# Designing a minibinder against an ABM domain-containing protein

The target, an ABM domain-containing protein from Bacteroidales: MKKVFISMACVLIALSGCTNGGSNKESMEVVLNIKRKVKPECVSALKESFLKCKESTLLEPGCIDYGMYQSLTDSTEFFIAETWKNDGELQKHGETAHLKQHLNEIKDMGDPSYKGSFRKIYVCPSVND

The starting minibinder, 63 residues long: PELSEEELIARARERFEGPFEGLAPGLTLSDLELAYQRQGLPPDDPDYAQVRRLARERRAAAA

Predicted structure:
Amino acid sequence: MKKVFISMACVLIALSGCTNGGSNKESMEVVLNIKRKVKPECVSALKESFLKCKESTLLEPGCIDYGMYQSLTDSTEFFIAETWKNDGELQKHGETAHLKQHLNEIKDMGDPSYKGSFRKIYVCPSVND
Amino acid sequence: PELSEEELIARARERFEGPFEGLAPGLTLSDLELAYQRQGLPPDDPDYAQVRRLARERRAAAA
Repeated sequence: MKKVFISMACVLIALSGCTNGGSNKESMEVVLNIKRKVKPECVSALKESFLKCKESTLLEPGCIDYGMYQSLTDSTEFFIAETWKNDGELQKHGETAHLKQHLNEIKDMGDPSYKGSFRKIYVCPSVND
Repeated sequence: PELSEEELIARARERFEGPFEGLAPGLTLSDLELAYQRQGLPPDDPDYAQVRRLARERRAAAA
């Protein structure tokens, strides 16, 4: 009875893993890479808003990395790199008060003619062993 | 005017560089929504607003 029950529980776990497809993206680390440009007069306010958001974001258990970097050749261009433990943690971040506040503060800072970039990258686990 | 998912992808490619290959139902719309959000566009941007609406509709239809 106990051995059969344990085997049935293991089978259910294995079947759930198999039905999620070959990539198992739900458990993979997620990297976001974003490039954006702001109006020159907004550069200082953007930096302040981001740093405030980052302070709270780094306290989220799912946040692995969260940074913004200014272009060496154009002080109005920024690169943002985020790393999250999985898609679920990224989704939780999207619902936080500190991100919503940041997004509200920056909503009119962008250069609407600038073609930015967005990449969402799933990190494959190491295949060691 | 209401845009199709294909038209929304085409417009997103004009605004952003990124891998927007294929729209899996609901998933790619969520990724487009994320792209607009992280670019910091205002909520009343016409394409962003439509992407948000269609993503909600797709999630509701799947429920």

The site centered on the target strand from Ser117 to Lys120 and the loop residues Lys115 and Gly116 before it. The binder's short strand lay alongside, with Glu17 making backbone hydrogen bonds to target Gly116 and Phe118. From the binder's second helix, Leu34 and Arg38 packed against target Leu32 and Phe118, while Asp31 and Arg38 formed salt bridges with target Lys120 and Glu82, respectively.

All structures and effects described here came from computation, and none from experiment. Each step made substitutions in the current lead, the best binder so far, and was compared with it.

1. Glu17Asp + Pro19His was predicted to leave binding about the same. On the binder's strand, Asp17 added a salt bridge to target Lys115. His19 kept proline's contact with target Arg119 and added backbone hydrogen bonding to Phe118. These plausible additions brought no net gain, and the starting design remained the current lead.

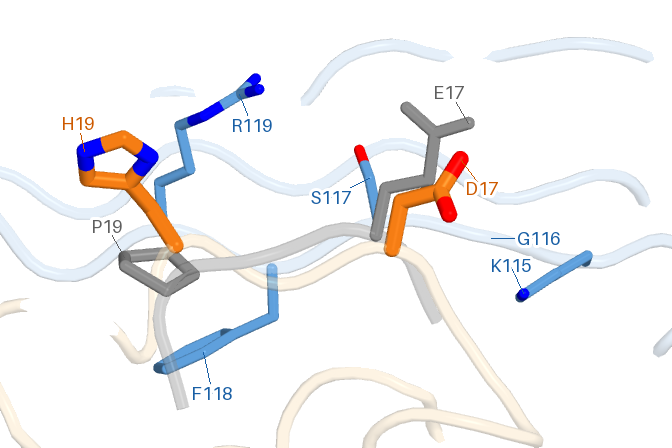
Glu17Asp + Pro19His beside target Lys115 to Arg119, with old side chains in gray, new ones in orange and target residues in blue. The close-ups each come from a single predicted structure, whose polar contacts are dashed; the text goes by what most predictions agree on, which may be fewer bonds.

2. Pro19His + Gln39His was predicted to impair binding. Gln39, in the second helix, had hydrogen-bonded to the backbone of target Lys35 and Ser117, but the variant could not be placed reliably on the target. Since His19 had been tolerated in step 1, suspicion fell on His39, though it was not tested alone here.

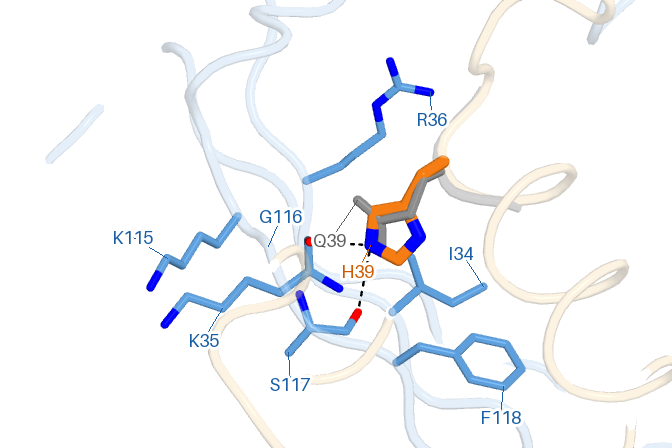
Gln39His among target Ile34 to Arg36 and Lys115 to Phe118.

3. With Arg15Tyr + Ala35Ser, predicted binding was impaired. Arg15, in the first helix, had only grazed target Lys115 and Gly116, whereas Ala35, in the second, had rested on Phe118. A polar hydroxyl may suit that aromatic surface poorly, but no dependable model of the complex emerged, and either substitution could have been responsible.

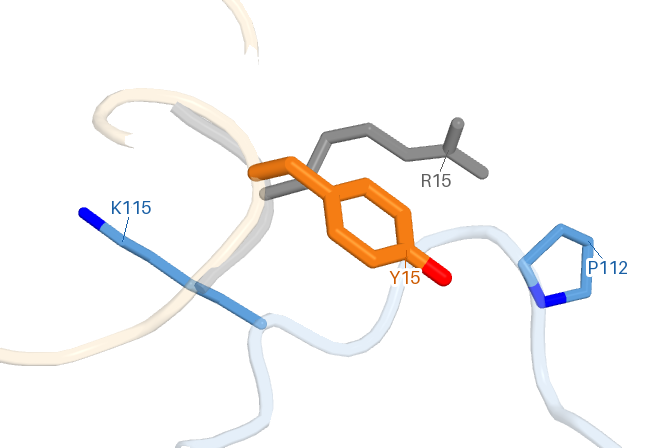
Arg15Tyr, overlaid on the earlier design's pose, near target Pro112 and Lys115.

4. Glu14Trp + Gly40Glu was predicted to impair binding severely. Glu14 in the first helix had little contact with target Lys115, and the loop residue Gly40 just brushed Arg36, Ile106 and Lys107. The variant's placement was uncertain. Glycine permits backbone angles that other residues disfavor, so its loss may have strained the loop, but the old contacts offered no explanation.

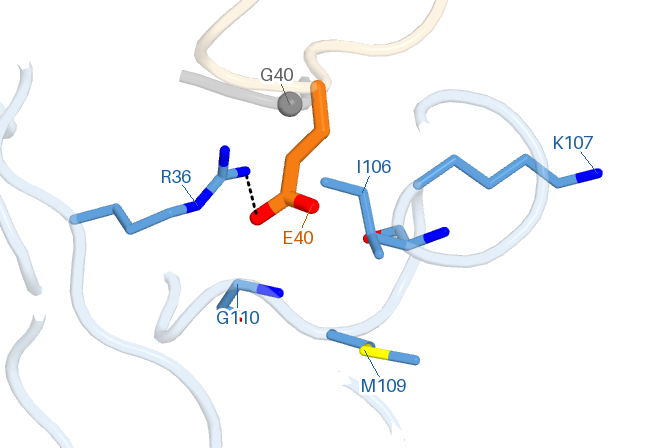
Gly40Glu near target Arg36, Ile106 and Lys107.

5. Leu34Met made little difference to predicted binding and was not kept. Leucine had packed on target Leu32, Phe118 and Lys120. Methionine kept Phe118 and reached Leu90 instead of the others, with small contact gains nearby in the binder. A flexible hydrophobic side chain could apparently fill this space in another way.

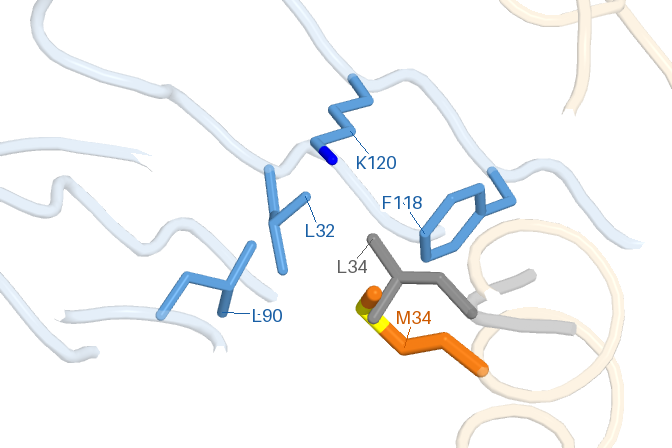
Leu34Met with target Leu32, Leu90, Phe118 and Lys120.

6. Gly18Met also left predicted binding essentially unchanged. Methionine gave this strand position a side chain to lay on target Phe118, which glycine had scarcely reached. Binder Glu17 gained contact with target Ser117, but binder Gln39 lost a backbone hydrogen bond to Arg36, perhaps offsetting the gain.

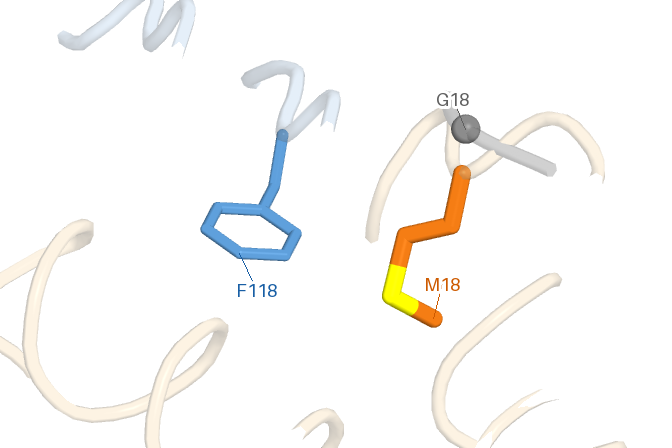
Gly18Met beside target Phe118.

7. Arg13Tyr + Glu14Leu was predicted to impair binding greatly. Arg13 had made a backbone hydrogen bond to target Lys115, which Glu14 only skimmed, and the variant found no convincing position on the target. Replacing neighboring charges with hydrophobic groups may have disturbed the first helix. Position 14 had also changed in step 4, but was never varied alone.

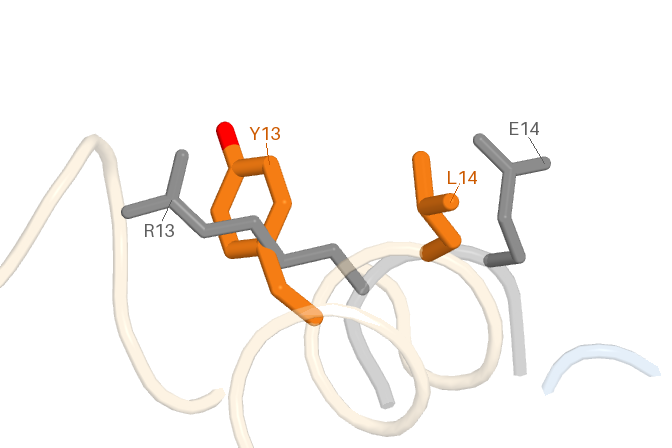
Arg13Tyr + Glu14Leu, with no target residue near enough to be drawn.

8. For Glu17Ser, the prediction was no appreciable change in binding. Serine kept the backbone pairing with target Gly116, while losing that with Phe118 and the packing on Lys115. The long glutamate side chain therefore seemed dispensable.

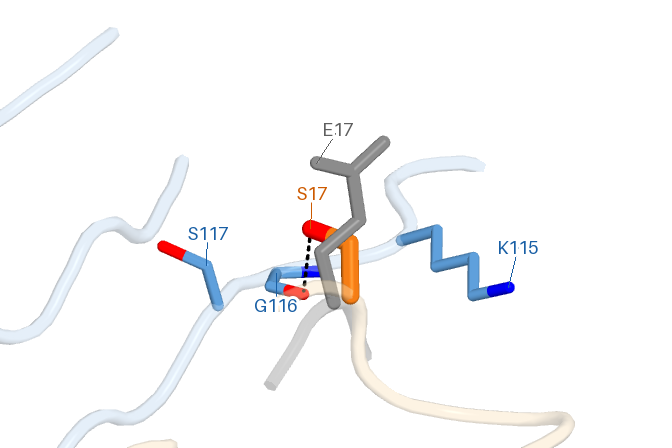
Glu17Ser beside target Lys115, Gly116 and Ser117.

9. Glu17Asp + Pro46Glu was predicted to be roughly neutral for binding. Asp17 again formed a salt bridge with target Lys115, but backbone bonds were lost between it and Phe118, and between binder Gln39 and target Lys35. Position 46, in the third helix, made no lasting target contact with either residue.

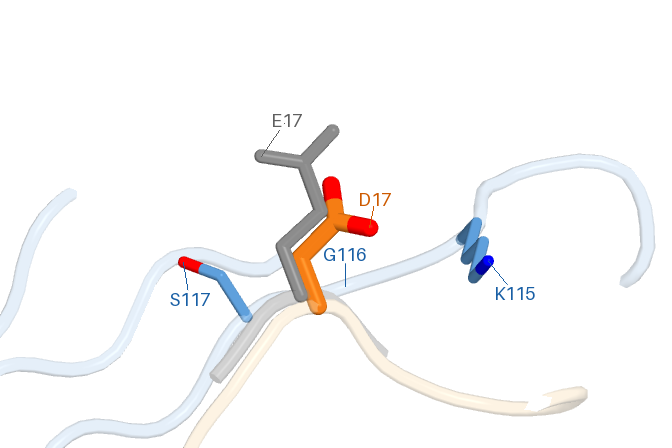
Glu17Asp with target Lys115, Gly116 and Ser117.

10. Glu17Phe was predicted to impair binding, and no trustworthy complex was obtained. Glutamate, aspartate and serine had all allowed pairing with target Gly116, so this spot beside Lys115 probably suited polar side chains better than a bulky aromatic ring. The starting design was still the current lead.

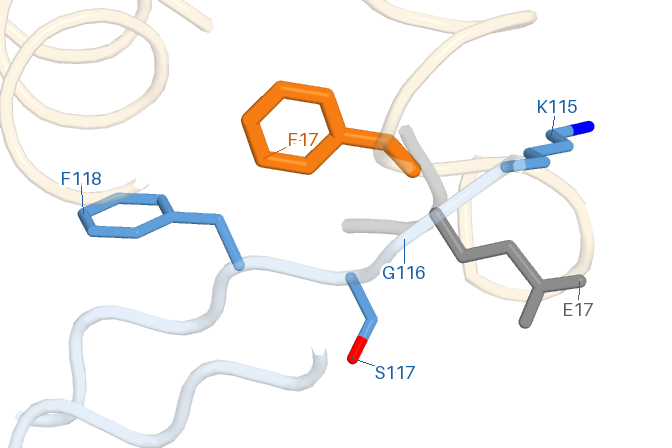
Glu17Phe, overlaid on the earlier design's pose, beside target Lys115 to Phe118.

11. Gly18Leu + Leu41Trp was predicted to improve binding, and became the current lead. Leu18 packed on target Phe118, and binder Glu17 gained contact with Ser117. In the loop, Leu41 had grazed target Lys107, whereas Trp41 made no persistent contact. Covering Phe118 was an appealing explanation, but Met18 had done so without benefit, so neither substitution could be given the credit.

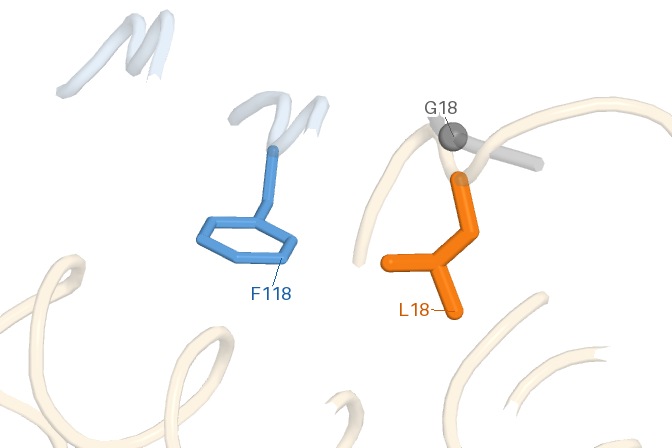
Gly18Leu beside target Phe118.

12. Pro19His, now alone, was predicted to improve binding and was carried forward. His19 still packed on target Arg119, and its backbone now bonded to Phe118 and Lys120. Farther along, binder Glu21 paired with target Lys120 and touched Ile121, while binder Pro43 met Lys107. Proline lacks a backbone NH, so replacing it probably let the strand pairing extend. The lack of gain in step 1 suggested that this benefit depended on the surrounding sequence.

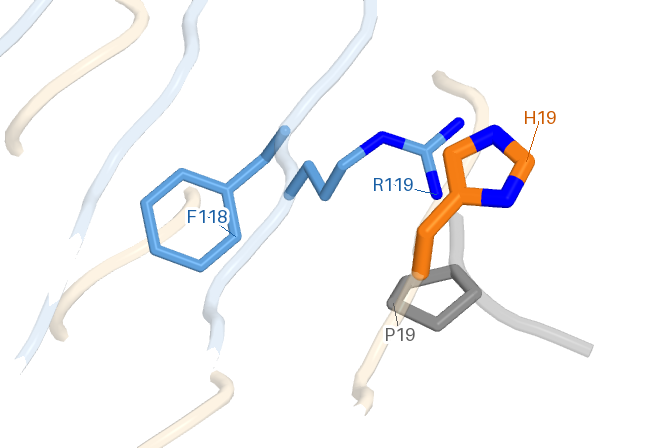
Pro19His with target Phe118 and Arg119.

13. Gln39His by itself was predicted to impair binding. Histidine packed more widely, on target Ile34, Arg36, Gly116 and Ser117, and kept the hydrogen bond to the Ser117 backbone. However, the bond to the Lys35 backbone disappeared, and binder Leu34 lost contact with target Leu32. Glutamine's flexible amide likely bridged the two target strands better than a ring could.

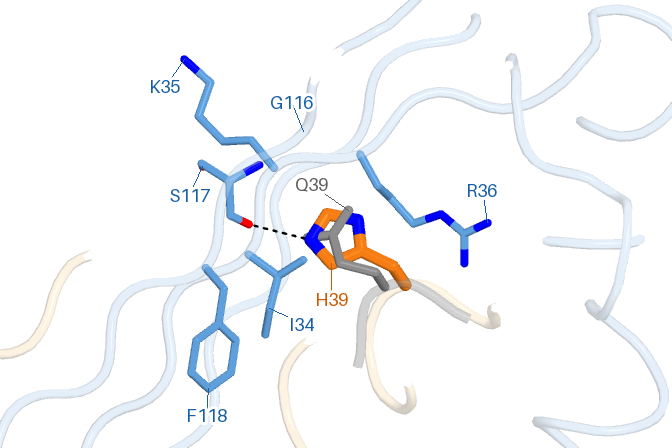
Gln39His among target Ile34 to Arg36 and Gly116 to Phe118.

14. Leu34Pro caused a large predicted impairment of binding. In the current lead, Leu34 touched target Leu32, Leu90, Phe118 and Lys120; proline retained only Phe118. Binder Arg38 also lost packing on target Leu32 and Glu82. Proline probably both underfilled the hydrophobic patch and distorted the second helix.

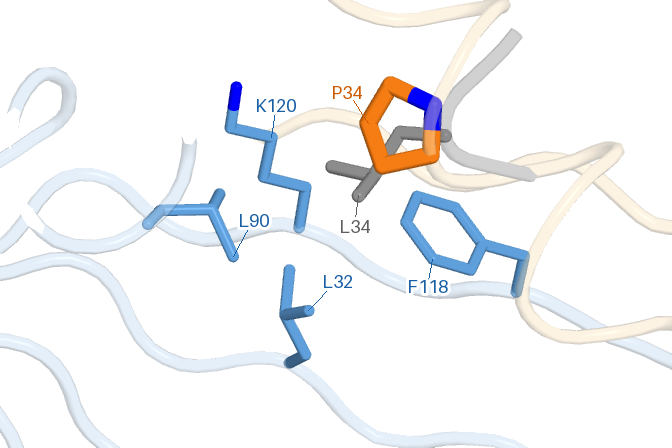
Leu34Pro with target Leu32, Leu90, Phe118 and Lys120.

15. Arg38Lys + Pro42Asp was predicted to impair binding. Lys38 preserved the salt bridge to target Glu82 and added a hydrogen bond to His93, but lost arginine's packing on Leu32 and Glu82. In the loop, Asp42 placed a negative charge near target Asp108. Poorer packing, charge repulsion or both could have accounted for the result.

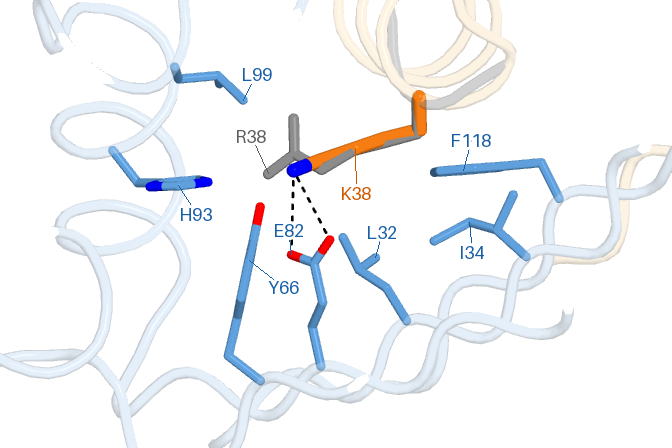
Arg38Lys among target Leu32, Ile34, Glu82, His93 and Phe118.

16. With Phe16Trp + Leu34Val, binding was predicted to be strongly impaired. The loop residue Trp16 packed on target Gly116 as phenylalanine had, although binder Gln39 lost its own contact there. Val34, like Pro34, reached only Phe118. Given the tolerance of methionine, position 34 seemed to need a long, helix-friendly side chain, though Trp16 may have shared the blame.

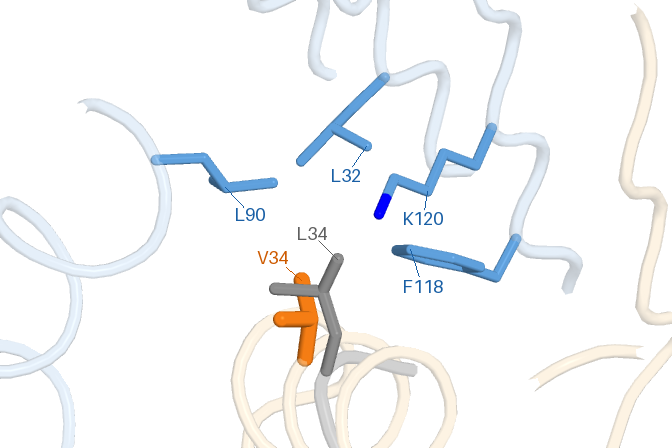
Leu34Val with target Leu32, Leu90, Phe118 and Lys120.

17. Arg38Phe was predicted to impair binding sharply. The ring packed on target Ile34 and Leu103, but gave up the Glu82 salt bridge and the contacts with Leu32 and Phe118. Binder Leu34 also lost target Leu32 and Leu90, and new contacts elsewhere did not compensate. The pocket evidently favored a side chain with a greasy stem and a positive tip.

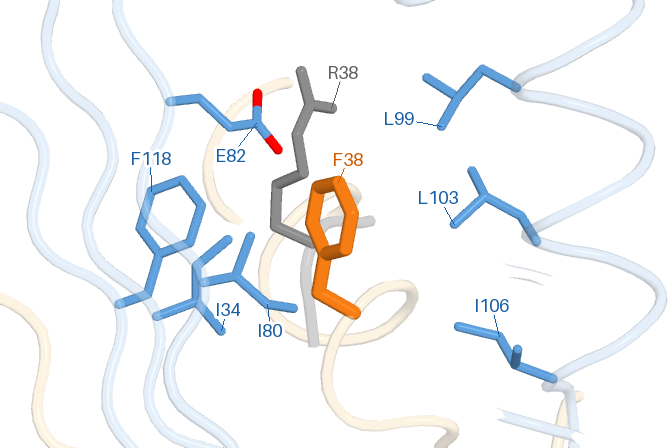
Arg38Phe among target Ile34, Glu82, Leu103 and Phe118.

18. Glu17Asp + Leu23Tyr was predicted to improve binding, and both substitutions were kept. Asp17 added the salt bridge to target Lys115 while preserving its backbone pairing. In the loop after the binder's strand, Leu23 had touched target Asn20, whereas Tyr23 packed on Lys25 and Tyr122. Asp17 had appeared in two neutral variants, which hinted that the new aromatic packing mattered more, but Tyr23 was not tested alone.

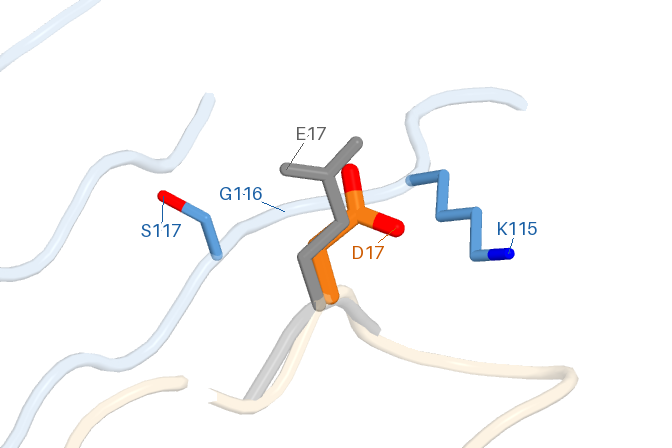
Glu17Asp beside target Lys115, Gly116 and Ser117.

The best design overall carried Glu17Asp + Gly18Leu + Pro19His + Leu23Tyr + Leu41Trp. Its interface was modelled with confidence, and it was predicted to bind far better than the starting design.

The final sequence: PELSEEELIARARERFDLHFEGYAPGLTLSDLELAYQRQGWPPDDPDYAQVRRLARERRAAAA

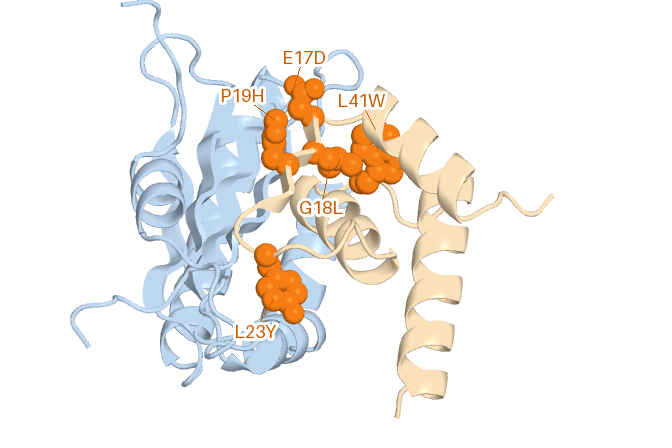
The final complex, with the target in pale blue, the binder in pale orange and the side chains that differ from the start as orange spheres.

Against this target, the predictions favored a binder strand paired with the backbone from Gly116 to Tyr122, through binder positions 17, 19 and 21. Position 17 accepted acidic or small polar residues, and histidine suited position 19 better than proline in the later background. Leu18 on target Phe118 and Tyr23 on target Tyr122 belonged to improved variants, although their separate contributions remained unknown.

In the second helix, the predictions favored the original chemistry: leucine or methionine at 34 for the hydrophobic patch around target Phe118, arginine at 38 for packing and the Glu82 salt bridge, and glutamine at 39 for hydrogen bonds to the target backbone. They argued against phenylalanine at 17 or 38, proline at 34 and histidine at 39. Less certainly, since these came in pairs, they also discouraged valine at 34, serine at 35, acidic residues at 40 or 42, and bulky hydrophobic replacements at 13 to 15.